The target is a gp53-like domain-containing protein from Enterobacteriaceae: MLIAGVKTEFYVQWGNATVRNSTGVITLPVAFPNKRLLVLANDITEAATSVVTFGINTDASKSSFTFFSAIGSSESNAGQFAWLAIGY

The starting binder is an antibody Fv with a heavy and a light chain: VH: EVQLVESGGGLVKPGGSLRLSCAASGFTFRLYVMHWVRQAPGKGLEWVSSIYSSSSDTYYADSVKGRFTISRDNSGNSLFLQMNSLRVEDTAVYYCARGLITVIGGQNEYRIDNWGQGTLVTVSS VL: QSVLTQTPSASGTPGQRVTISCSGSRSNGGFDYVYWFQQFPGAAPQLLIYRYDNRPSGVPARFSGSKSDTSASLAISGLRSEDEAHYYCAAYDESIGQYVFGGGTKVTVL

Backbone model:
């Protein structure tokens, strides 16, 4: 991929977590050399009526991210979830 | 600056009740696990209770289960410990402590990273 | 029920190395992560070591942690008079949601 006309290697990292809390810190397997661009997180559940949604912190950490979890407008334990982080 | 300030300690007779408070500042309180840890005079540290950011997830040491209730007010940045049926053995300095959950390689770590200065509870006839 | 057993005391002269041990089991068997706390007389505890051998920012490098299968150790190299304190190990038993502390080690600087 080219950023400002320069060939740039991108890294994709992913994992699963189980956290009995409405926030926590996920340490990435490898720190991004330059910048964390995007983190997505999604509930791992078979309960269609209680799907957890995730917010991701806005900090500039290259080696971790903080998540926040809720059901609707109420804070909720994250439980099992998958995450995906992209950066360079 | 993380600050935790306990209050509500004092002298109480056996069988009595007391409510401890901890005022938190310098961090987003609602996001953290909170703990009570006590220390009897001249003795070591004893974990008492924990409350997760969801106020329905609470845990207690066997020695206080059924007598103590931990709670939190996230909008008021406050942690509480309701202590009922107090015994002489509950005499201690009670510390408020902040917990952080970190996931590393799929394994969870539960560190206590900040402590208040404590409030003394004395249970004596 | 998890139990952590610590050496009750240790001593040394300035410049010496002092080692404190912490051993025990969880209700599910084996060790989880071990944490170390330092407590000066009349003061609250402070986090000294987390995850066996990691130092928080501001903790001097002369404090180090290590682990084996059934125990953890805290070492203080280059002992200084200001290191005189009580040291507690701790662990978390995730299966029952409980913390446990060791009985504490009083370090005396001679």
């Amino acid at each position: 991929m080219l950023i400002a006309g320069v060939k740039t290697e991108f890294y994709v990292q992913w994992g699963n977590a189980t956290v009995r809390n409405s926030t926590g810190v996920i340490t990435l397997p490898v720190a991004f050399p330059n910048k964390r661009l995007l983190v997505l997180a999604n509930d791992i559940t078979e309960a269609a009526t209680s799907v957890v949604t995730f917010g991701i912190n806005t900090d500039a950490s290259k080696s971790s991210f903080t998540f926040f979890s809720a059901i609707g407008s109420s804070e909720s334990n994250a439980g099992q979830f998958a995450w995906l982080a992209i950066g360079y | 600056e993380v600050q935790l300030v306990e209050s509500g300690g004092g002298l109480v007779k056996p069988g009595g009740s007391l409510r401890l408070s901890c005022a938190a500042s310098g961090f987003t309180f609602r996001l953290y696990v909170m703990h009570w840890v006590r220390q009897a005079p001249g003795k070591g540290l004893e974990w008492v209770s924990s409350i997760y950011s969801s106020s329905s997830d609470t845990y207690y040491a066997d020695s206080v289960k059924g007598r103590f209730t931990i709670s939190r007010d996230n909008s008021g940045n406050s942690l509480f410990l309701q202590m009922n049926s107090l015994r002489v053995e509950d005499t201690a300095v009670y510390y408020c402590a902040r917990g952080l959950i970190t996931v590393i390689g799929g394994q969870n770590e539960y560190r206590i990273d900040n402590w208040g200065q404590g409030t003394l509870v004395t249970v004596s006839s | 029920q998890s139990v952590l057993t610590q050496t009750p005391s240790a001593s040394g002269t300035p410049g010496q190395r002092v080692t404190i041990s912490c051993s025990g089991s969880r209700s599910n068997g084996g060790f989880d992560y071990v944490y170390w706390f330092q407590q000066f007389p009349g003061a609250a505890p402070q986090l000294l070591i987390y995850r066996y051998d990691n130092r928080p920012s501001g903790v001097p490098a002369r404090f180090s942690g290590s682990k084996s299968d059934t125990s953890a150790s805290l070492a203080i190299s280059g002992l200084r008079s200001e290191d005189e304190a009580h040291y507690y190990c701790a662990a978390y038993d995730e299966s029952i949601g409980q913390y446990v502390f060791g009985g504490g080690t009083k370090v005396t600087v001679l």

Residues are numbered sequentially along each chain, without an antibody numbering scheme. The site comprises target strand residues A17 to V19, T23 to T27 and F68, and loop residues R20 to S22 and E75 to N77. Heavy CDR-H3 pairs backbone to backbone with target V25 and T27, while CDR-H1 and CDR-H2 meet the loops.

All structures and effects described here come from a structure prediction model, and real binding may differ. Each trial edits the best design so far, called the template, and is compared with it.

## Trial 1: heavy 101 and 108

Heavy I101 rests against target V19 and N21, and heavy N108 hydrogen-bonds to the backbone of target T18. What follows from I to M at position 101 and N to L at position 108?

Result: A large predicted loss, so the template stays. The variant cannot be placed reliably on the target. Leucine has no hydrogen-bonding side chain and methionine is more flexible than isoleucine, so either edit could be responsible.

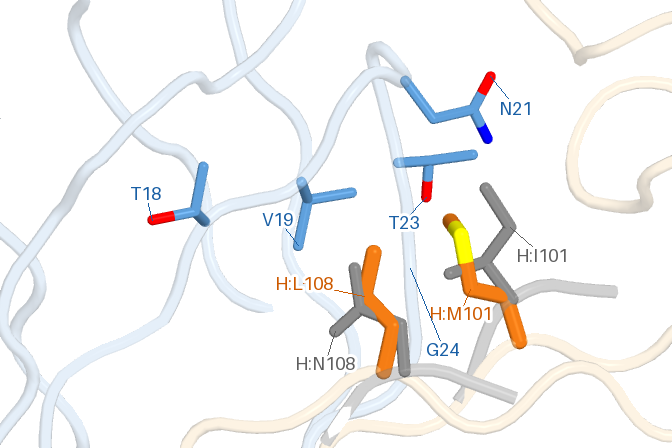
Heavy I to M at 101 and N to L at 108 near target T18, V19 and N21, with old side chains gray, new ones orange and target residues blue. Dashes in these pictures mark polar contacts in a single prediction; the discussion ignores those that don't recur across predictions.

## Trial 2: heavy 31 and 53, light 97

Heavy L31 lies against target T23 and F68, heavy S53 hydrogen-bonds to target N21 and S22, and light G97 has no lasting contact. How does the design fare with L to N at position 31, S to T at position 53 and G to L at position 97?

Result: It is predicted to bind more tightly and becomes the template. Heavy T53 keeps the hydrogen bonds and adds packing against N21 and T23, while light L97 reaches target R20. These additions probably outweigh the fainter contact of heavy N31, though no edit is isolated.

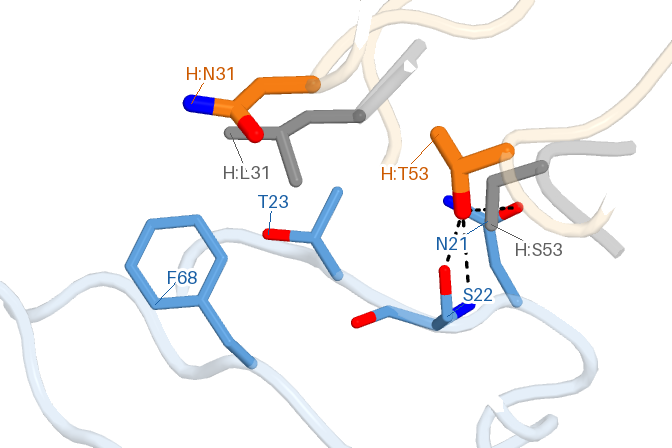
Heavy S to T at 53 and L to N at 31, with target N21, S22, T23 and F68.

## Trial 3: heavy 30 and 59

Heavy R30 forms a salt bridge with target E75, and heavy Y59 hydrogen-bonds to target R20. What happens with R to K at position 30 and Y to K at position 59?

Result: Predicted binding is about the same, and the template stays. Heavy K30 loses steady contact, and heavy K59 brings a positive charge near R20. Both look unfavorable, so the contacts do not explain the outcome.

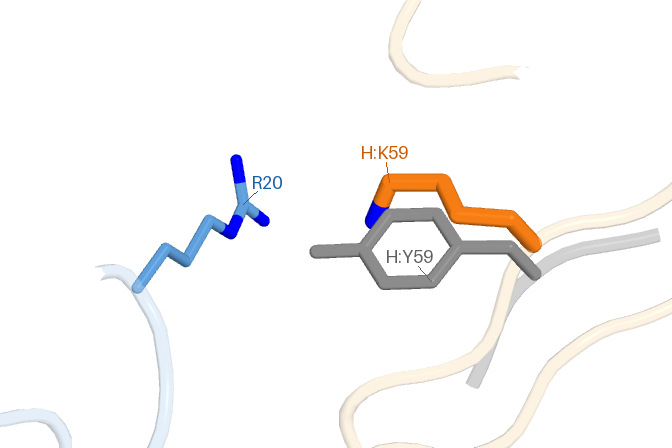
Heavy Y to K at 59 beside target R20.

## Trial 4: heavy 52 and 108

Heavy Y52 leans on target N21, and heavy N108 bonds to the target T18 backbone. What comes of Y to L at position 52 and N to M at position 108?

Result: The variant is predicted to bind far more weakly and is set aside. Its position on the target is uncertain. Losing the aromatic ring, the hydrogen-bonding amide or both may be the cause.

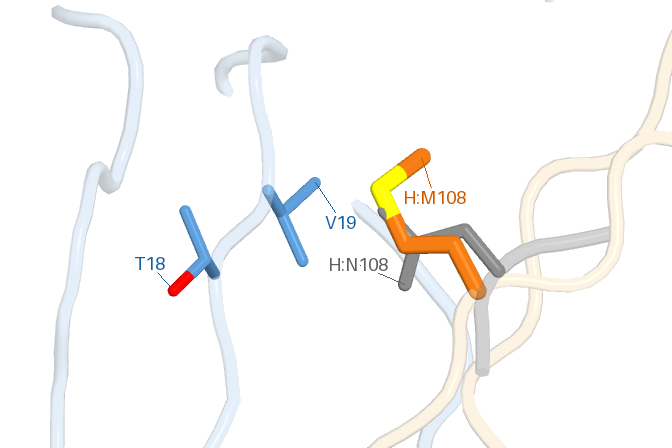
Heavy N to M at 108 near target T18 and V19.

## Trial 5: heavy 31

Heavy N31 only grazes target T23 and F68. What does N to W at position 31 do?

Result: The prediction hardly moves, and N31 stays. Tryptophan settles against F68 without a clear benefit, suggesting that this position is tolerant but contributes little.

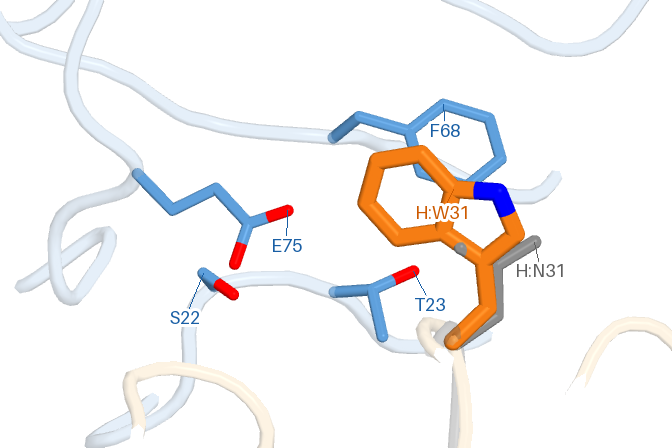
Heavy N to W at 31 among target S22, T23, F68 and E75.

## Trial 6: heavy 31 and 103

Heavy N31 skims target T23 and F68. Heavy V103 nestles against target A17 and I26 while its backbone pairs with V25 and T27. What is the effect of N to I at position 31 and V to T at position 103?

Result: A large predicted loss leaves the template in place. No dependable binding geometry emerges. Since position 31 accepts quite different residues, the likelier cause is threonine's hydroxyl in the nonpolar spot at 103.

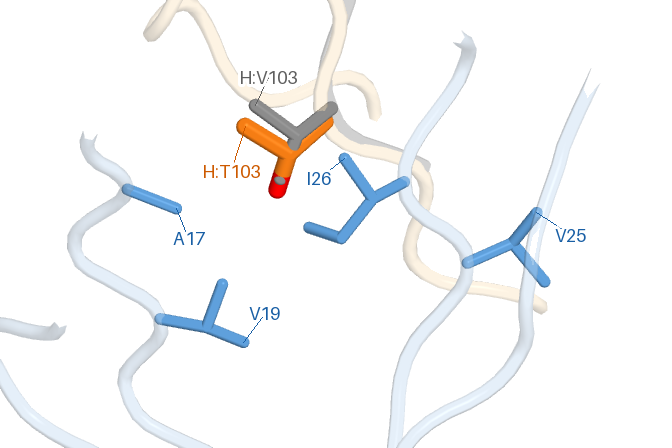
Heavy V to T at 103, with target A17, V19, V25 and I26.

## Trial 7: heavy 52, 102 and 108

Heavy Y52 contacts target N21, heavy T102 lies against target V25, and heavy N108 bonds to the target T18 backbone. How do Y to T at position 52, T to D at position 102 and N to D at position 108 play out?

Result: Predicted binding is far weaker, and the edits are dropped. The model finds no convincing placement. Aspartate suits a valine neighbor poorly and cannot normally donate a hydrogen bond as asparagine can, but the lost ring at 52 may also matter.

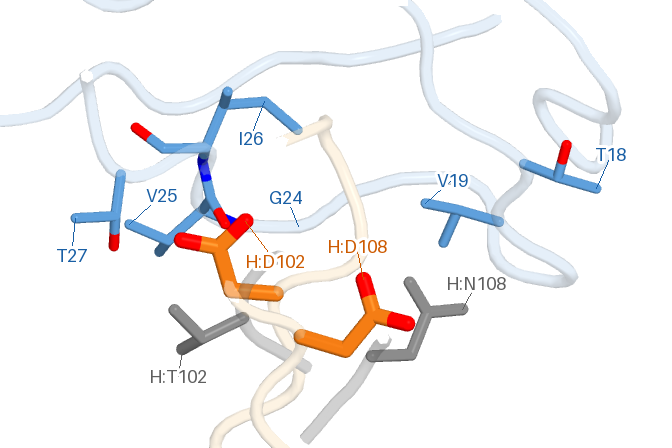
Heavy T to D at 102 and N to D at 108, laid onto the template's pose near target T18 and V25.

## Trial 8: heavy 103 and light 97

Heavy V103 sits against target A17 and I26, and light L97 against target R20. What follows from V to L at position 103 and L to S at position 97?

Result: The template stays, as this pair brings a large predicted loss. The complex is not modelled with confidence. Leucine may fit the strand pairing less well than valine, and serine may give up the packing against R20.

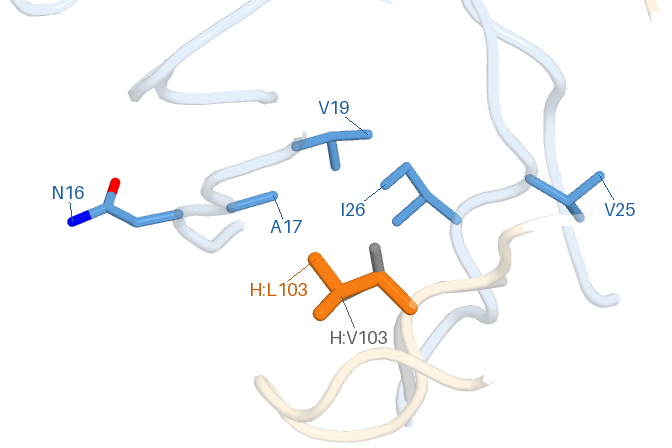
Heavy V to L at 103, laid onto the template's pose near target A17, V19, V25 and I26.

## Trial 9: heavy 100 and 101

Heavy L100 contacts target V25, and heavy I101 contacts target V19 and N21. What happens with L to T at position 100 and I to A at position 101?

Result: The design is predicted to bind much more weakly and is not kept. It has no trustworthy pose. Both edits shrink hydrophobic side chains, which plausibly leaves the strand pairing short of support.

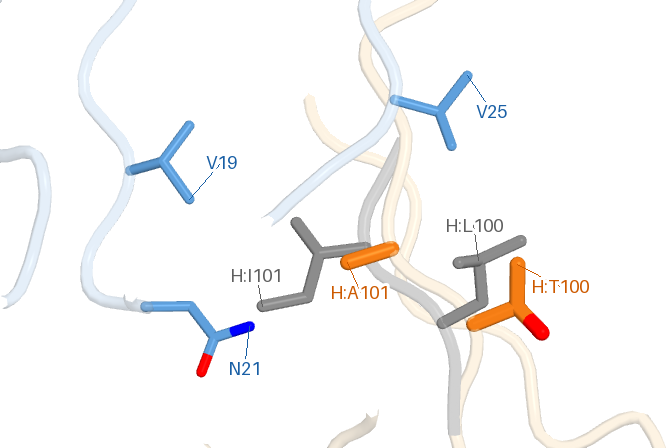
Heavy I to A at 101 and L to T at 100, laid onto the template's pose near target V19, N21 and V25.

## Trial 10: heavy 54

Heavy S54 brushes target S22, E75 and N77. What does S to V at position 54 do?

Result: A predicted gain, and the edit joins the template. Valine fits against target E75 and S76, probably filling space that serine leaves open. Even a polar loop offers carbon atoms for packing.

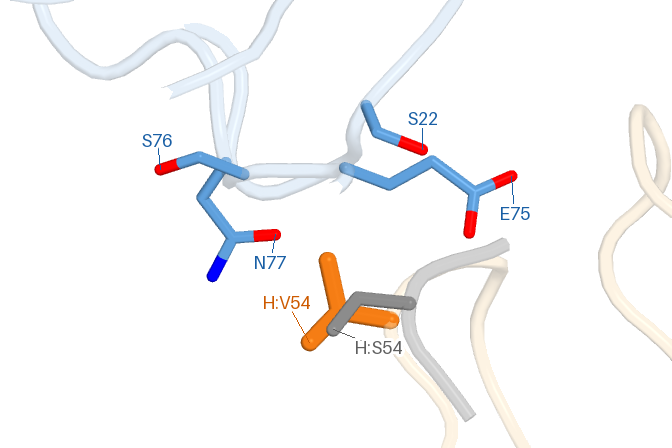
Heavy S to V at 54, with target S22, E75, S76 and N77.

## Trial 11: heavy 102 and 104

Heavy T102 rests on target V25, and heavy I104 on target T27. How does the design respond to T to I at position 102 and I to V at position 104?

Result: It is predicted to bind more tightly, and both edits carry forward. Heavy I102 keeps the V25 contact, while heavy V104 only grazes T27. A more hydrophobic partner for V25 is a plausible reason, although the edits are not separated.

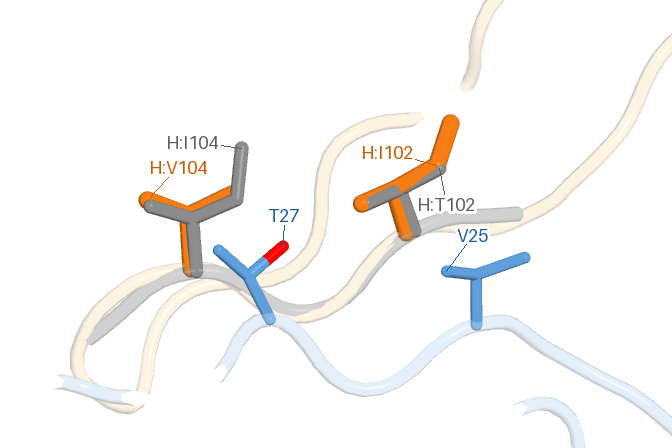
Heavy T to I at 102 and I to V at 104, with target V25 and T27.

## Trial 12: heavy 102 and 108

Heavy I102 meets target V25, and heavy N108 bonds to the target T18 backbone. What comes of I to W at position 102 and N to H at position 108?

Result: The predicted loss is large, and neither edit is kept. Both contacts persist and heavy L100 closes on V25, but heavy Y59 loses its bond to target R20 and heavy V103 leaves target A17. The bulkier rings may shift the binder's seating.

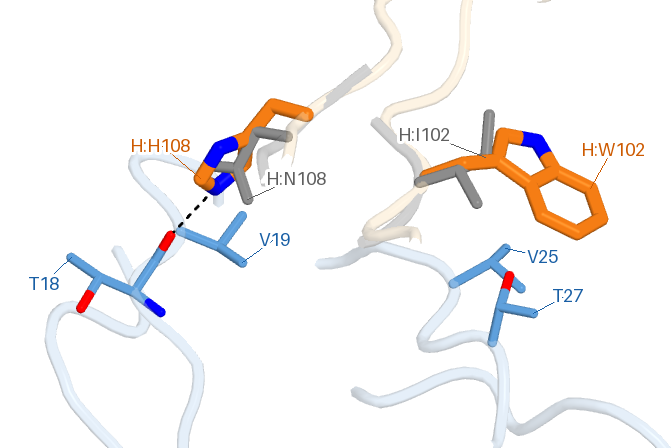
Heavy I to W at 102 and N to H at 108, with target T18, V19, V25 and T27.

## Trial 13: heavy 101

Heavy I101 touches target V19 and N21, and its backbone pairs with target V25. What is the effect of I to F at position 101?

Result: This edit alone gives a large predicted loss, so I101 stays. Phenylalanine keeps the same partners, leaving the contacts no help in explaining it. With methionine and alanine also appearing in losing variants, isoleucine's particular shape may matter.

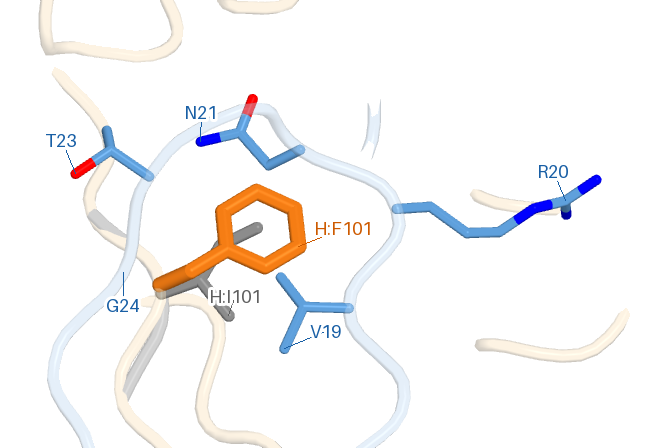
Heavy I to F at 101 among target V19, R20, N21, T23 and G24.

## Trial 14: heavy 54 and 100

Heavy V54 lies against target E75 and S76, while heavy L100 now just skims target V25. What follows from V to I at position 54 and L to I at position 100?

Result: No clear predicted change, and the template stays. Heavy I54 also reaches target S22 and N77, and heavy I100 sits closer to V25. More contact apparently need not improve the fit.

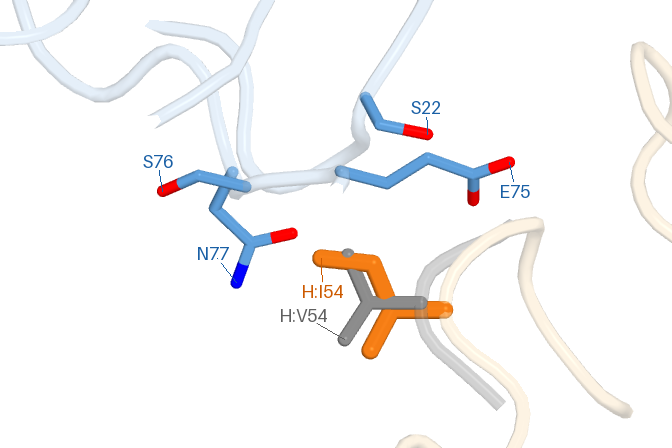
Heavy V to I at 54, with target S22, E75, S76 and N77.

## Trial 15: heavy 33 and 59

Heavy V33 lightly touches target N21, and heavy Y59 hydrogen-bonds to target R20. What happens with V to I at position 33 and Y to T at position 59?

Result: The pair yields a predicted gain and enters the template. Heavy I33 presses against N21. Heavy T59 has no lasting contact, but heavy D57 now forms a salt bridge with R20. Either the added packing or the new charge pair could account for the gain.

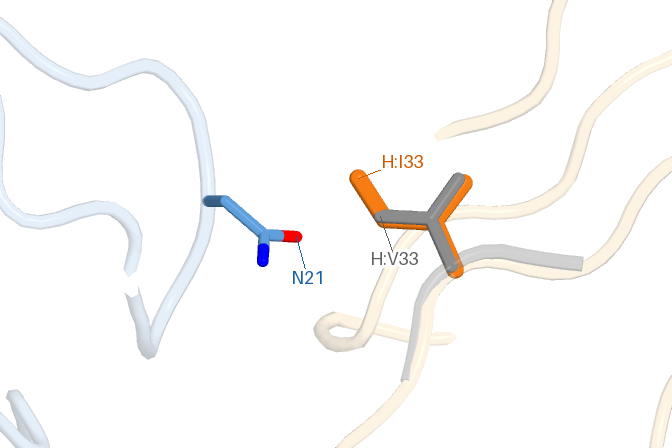
Heavy V to I at 33 beside target N21.

## Trial 16: heavy 100 and 102, light 97

Heavy L100 grazes target V25, heavy I102 rests against it, and light L97 contacts target R20. How do L to E at position 100, I to M at position 102 and L to F at position 97 play out?

Result: The variant is predicted to bind more weakly and is set aside. Each residue keeps its partner, so the contacts reveal little. A charge near V25 or the loss of strand-favoring branching at 102 might contribute.

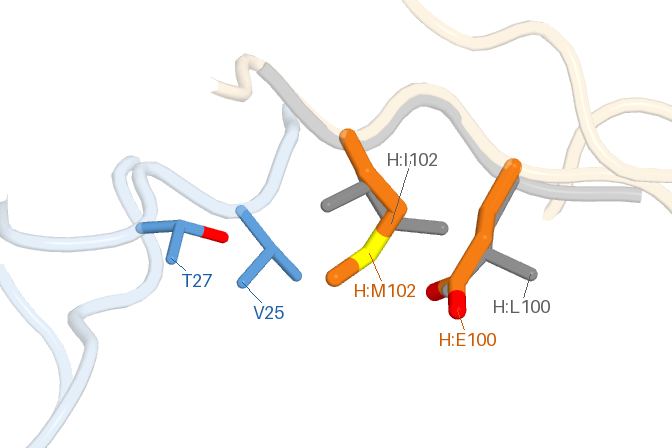
Heavy I to M at 102 and L to E at 100, with target V25 and T27.

## Trial 17: heavy 33, 103 and 108

Heavy I33 contacts target N21, heavy V103 contacts target A17 and I26, and heavy N108 bonds to the target T18 backbone. What comes of I to T at position 33, V to I at position 103 and N to S at position 108?

Result: A large predicted loss, with the template retained. Heavy T33 only brushes N21, and heavy S108 lacks the T18 bond. Heavy I103 keeps its backbone pairing and I26 but trades A17 for target V19 and G24, while heavy I101 loses V19. Crowding at 103 may compound the lost contacts.

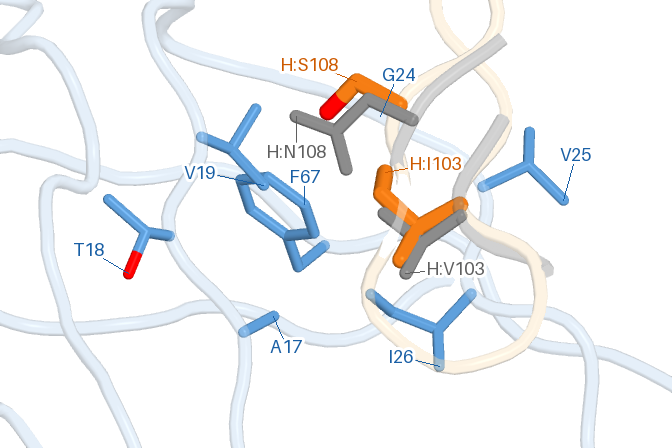
Heavy V to I at 103 and N to S at 108, with target A17, T18, V19, G24 and I26.

## Trial 18: heavy 57 and light 97

Heavy D57 forms a salt bridge with target R20 and hydrogen-bonds to target N77, while light L97 lies against R20. What follows from D to Y at position 57 and L to E at position 97?

Result: Predicted binding is essentially level, so the template stays. Heavy Y57 now packs against R20 and light E97 supplies the salt bridge. The exchanged roles seem to compensate, even without the N77 bond.

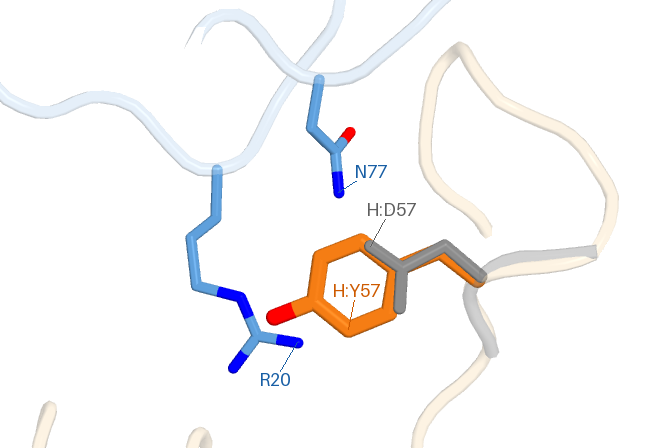
Heavy D to Y at 57, with target R20 and N77.

## What this target wants

The overall best design is the template from trial 15: VH: EVQLVESGGGLVKPGGSLRLSCAASGFTFRNYIMHWVRQAPGKGLEWVSSIYTVSSDTTYADSVKGRFTISRDNSGNSLFLQMNSLRVEDTAVYYCARGLIIVVGGQNEYRIDNWGQGTLVTVSS VL: QSVLTQTPSASGTPGQRVTISCSGSRSNGGFDYVYWFQQFPGAAPQLLIYRYDNRPSGVPARFSGSKSDTSASLAISGLRSEDEAHYYCAAYDESILQYVFGGGTKVTVL

It combines the edits of trials 2, 10, 11 and 15, has a confidently modelled interface, and is predicted to bind far more tightly than the start.

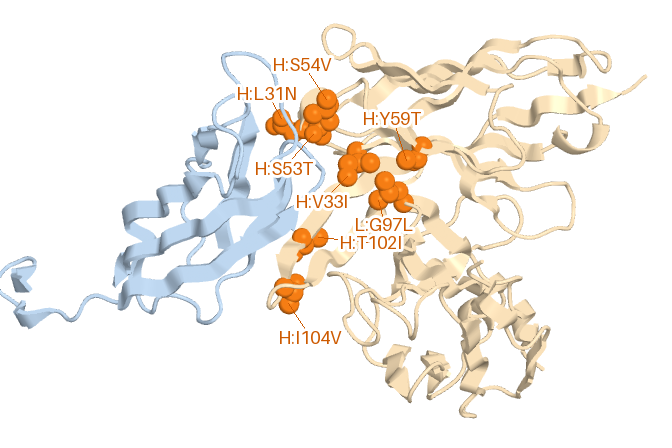
The final complex, with the target pale blue, the binder pale orange and side chains that differ from the start as orange spheres.

The predictions favor a CDR-H3 that pairs with the target strand at V25 and T27, using compact, branched hydrophobic side chains: heavy I101 against V19 and N21, I102 against V25, and V103 against A17 and I26. They also favor keeping heavy N108 for the T18 backbone. Every variant altering 101, 103 or 108 shows a large predicted loss, though only phenylalanine at 101 is tested alone.

At the target loops, the predictions favor modest added bulk: heavy T53, which preserves the hydrogen bonds to N21 and S22, I33 against N21, and valine or isoleucine at 54 against E75 and S76. Target R20 appears to suit an acidic partner plus a packing partner, with heavy 57 and light 97 able to trade roles. Heavy 30, 31 and 59 look more tolerant.

The edits to avoid, on these predictions, are bulky rings, added charges or reduced hydrophobic bulk along heavy 100 to 103, and, less certainly, the removal of heavy Y52.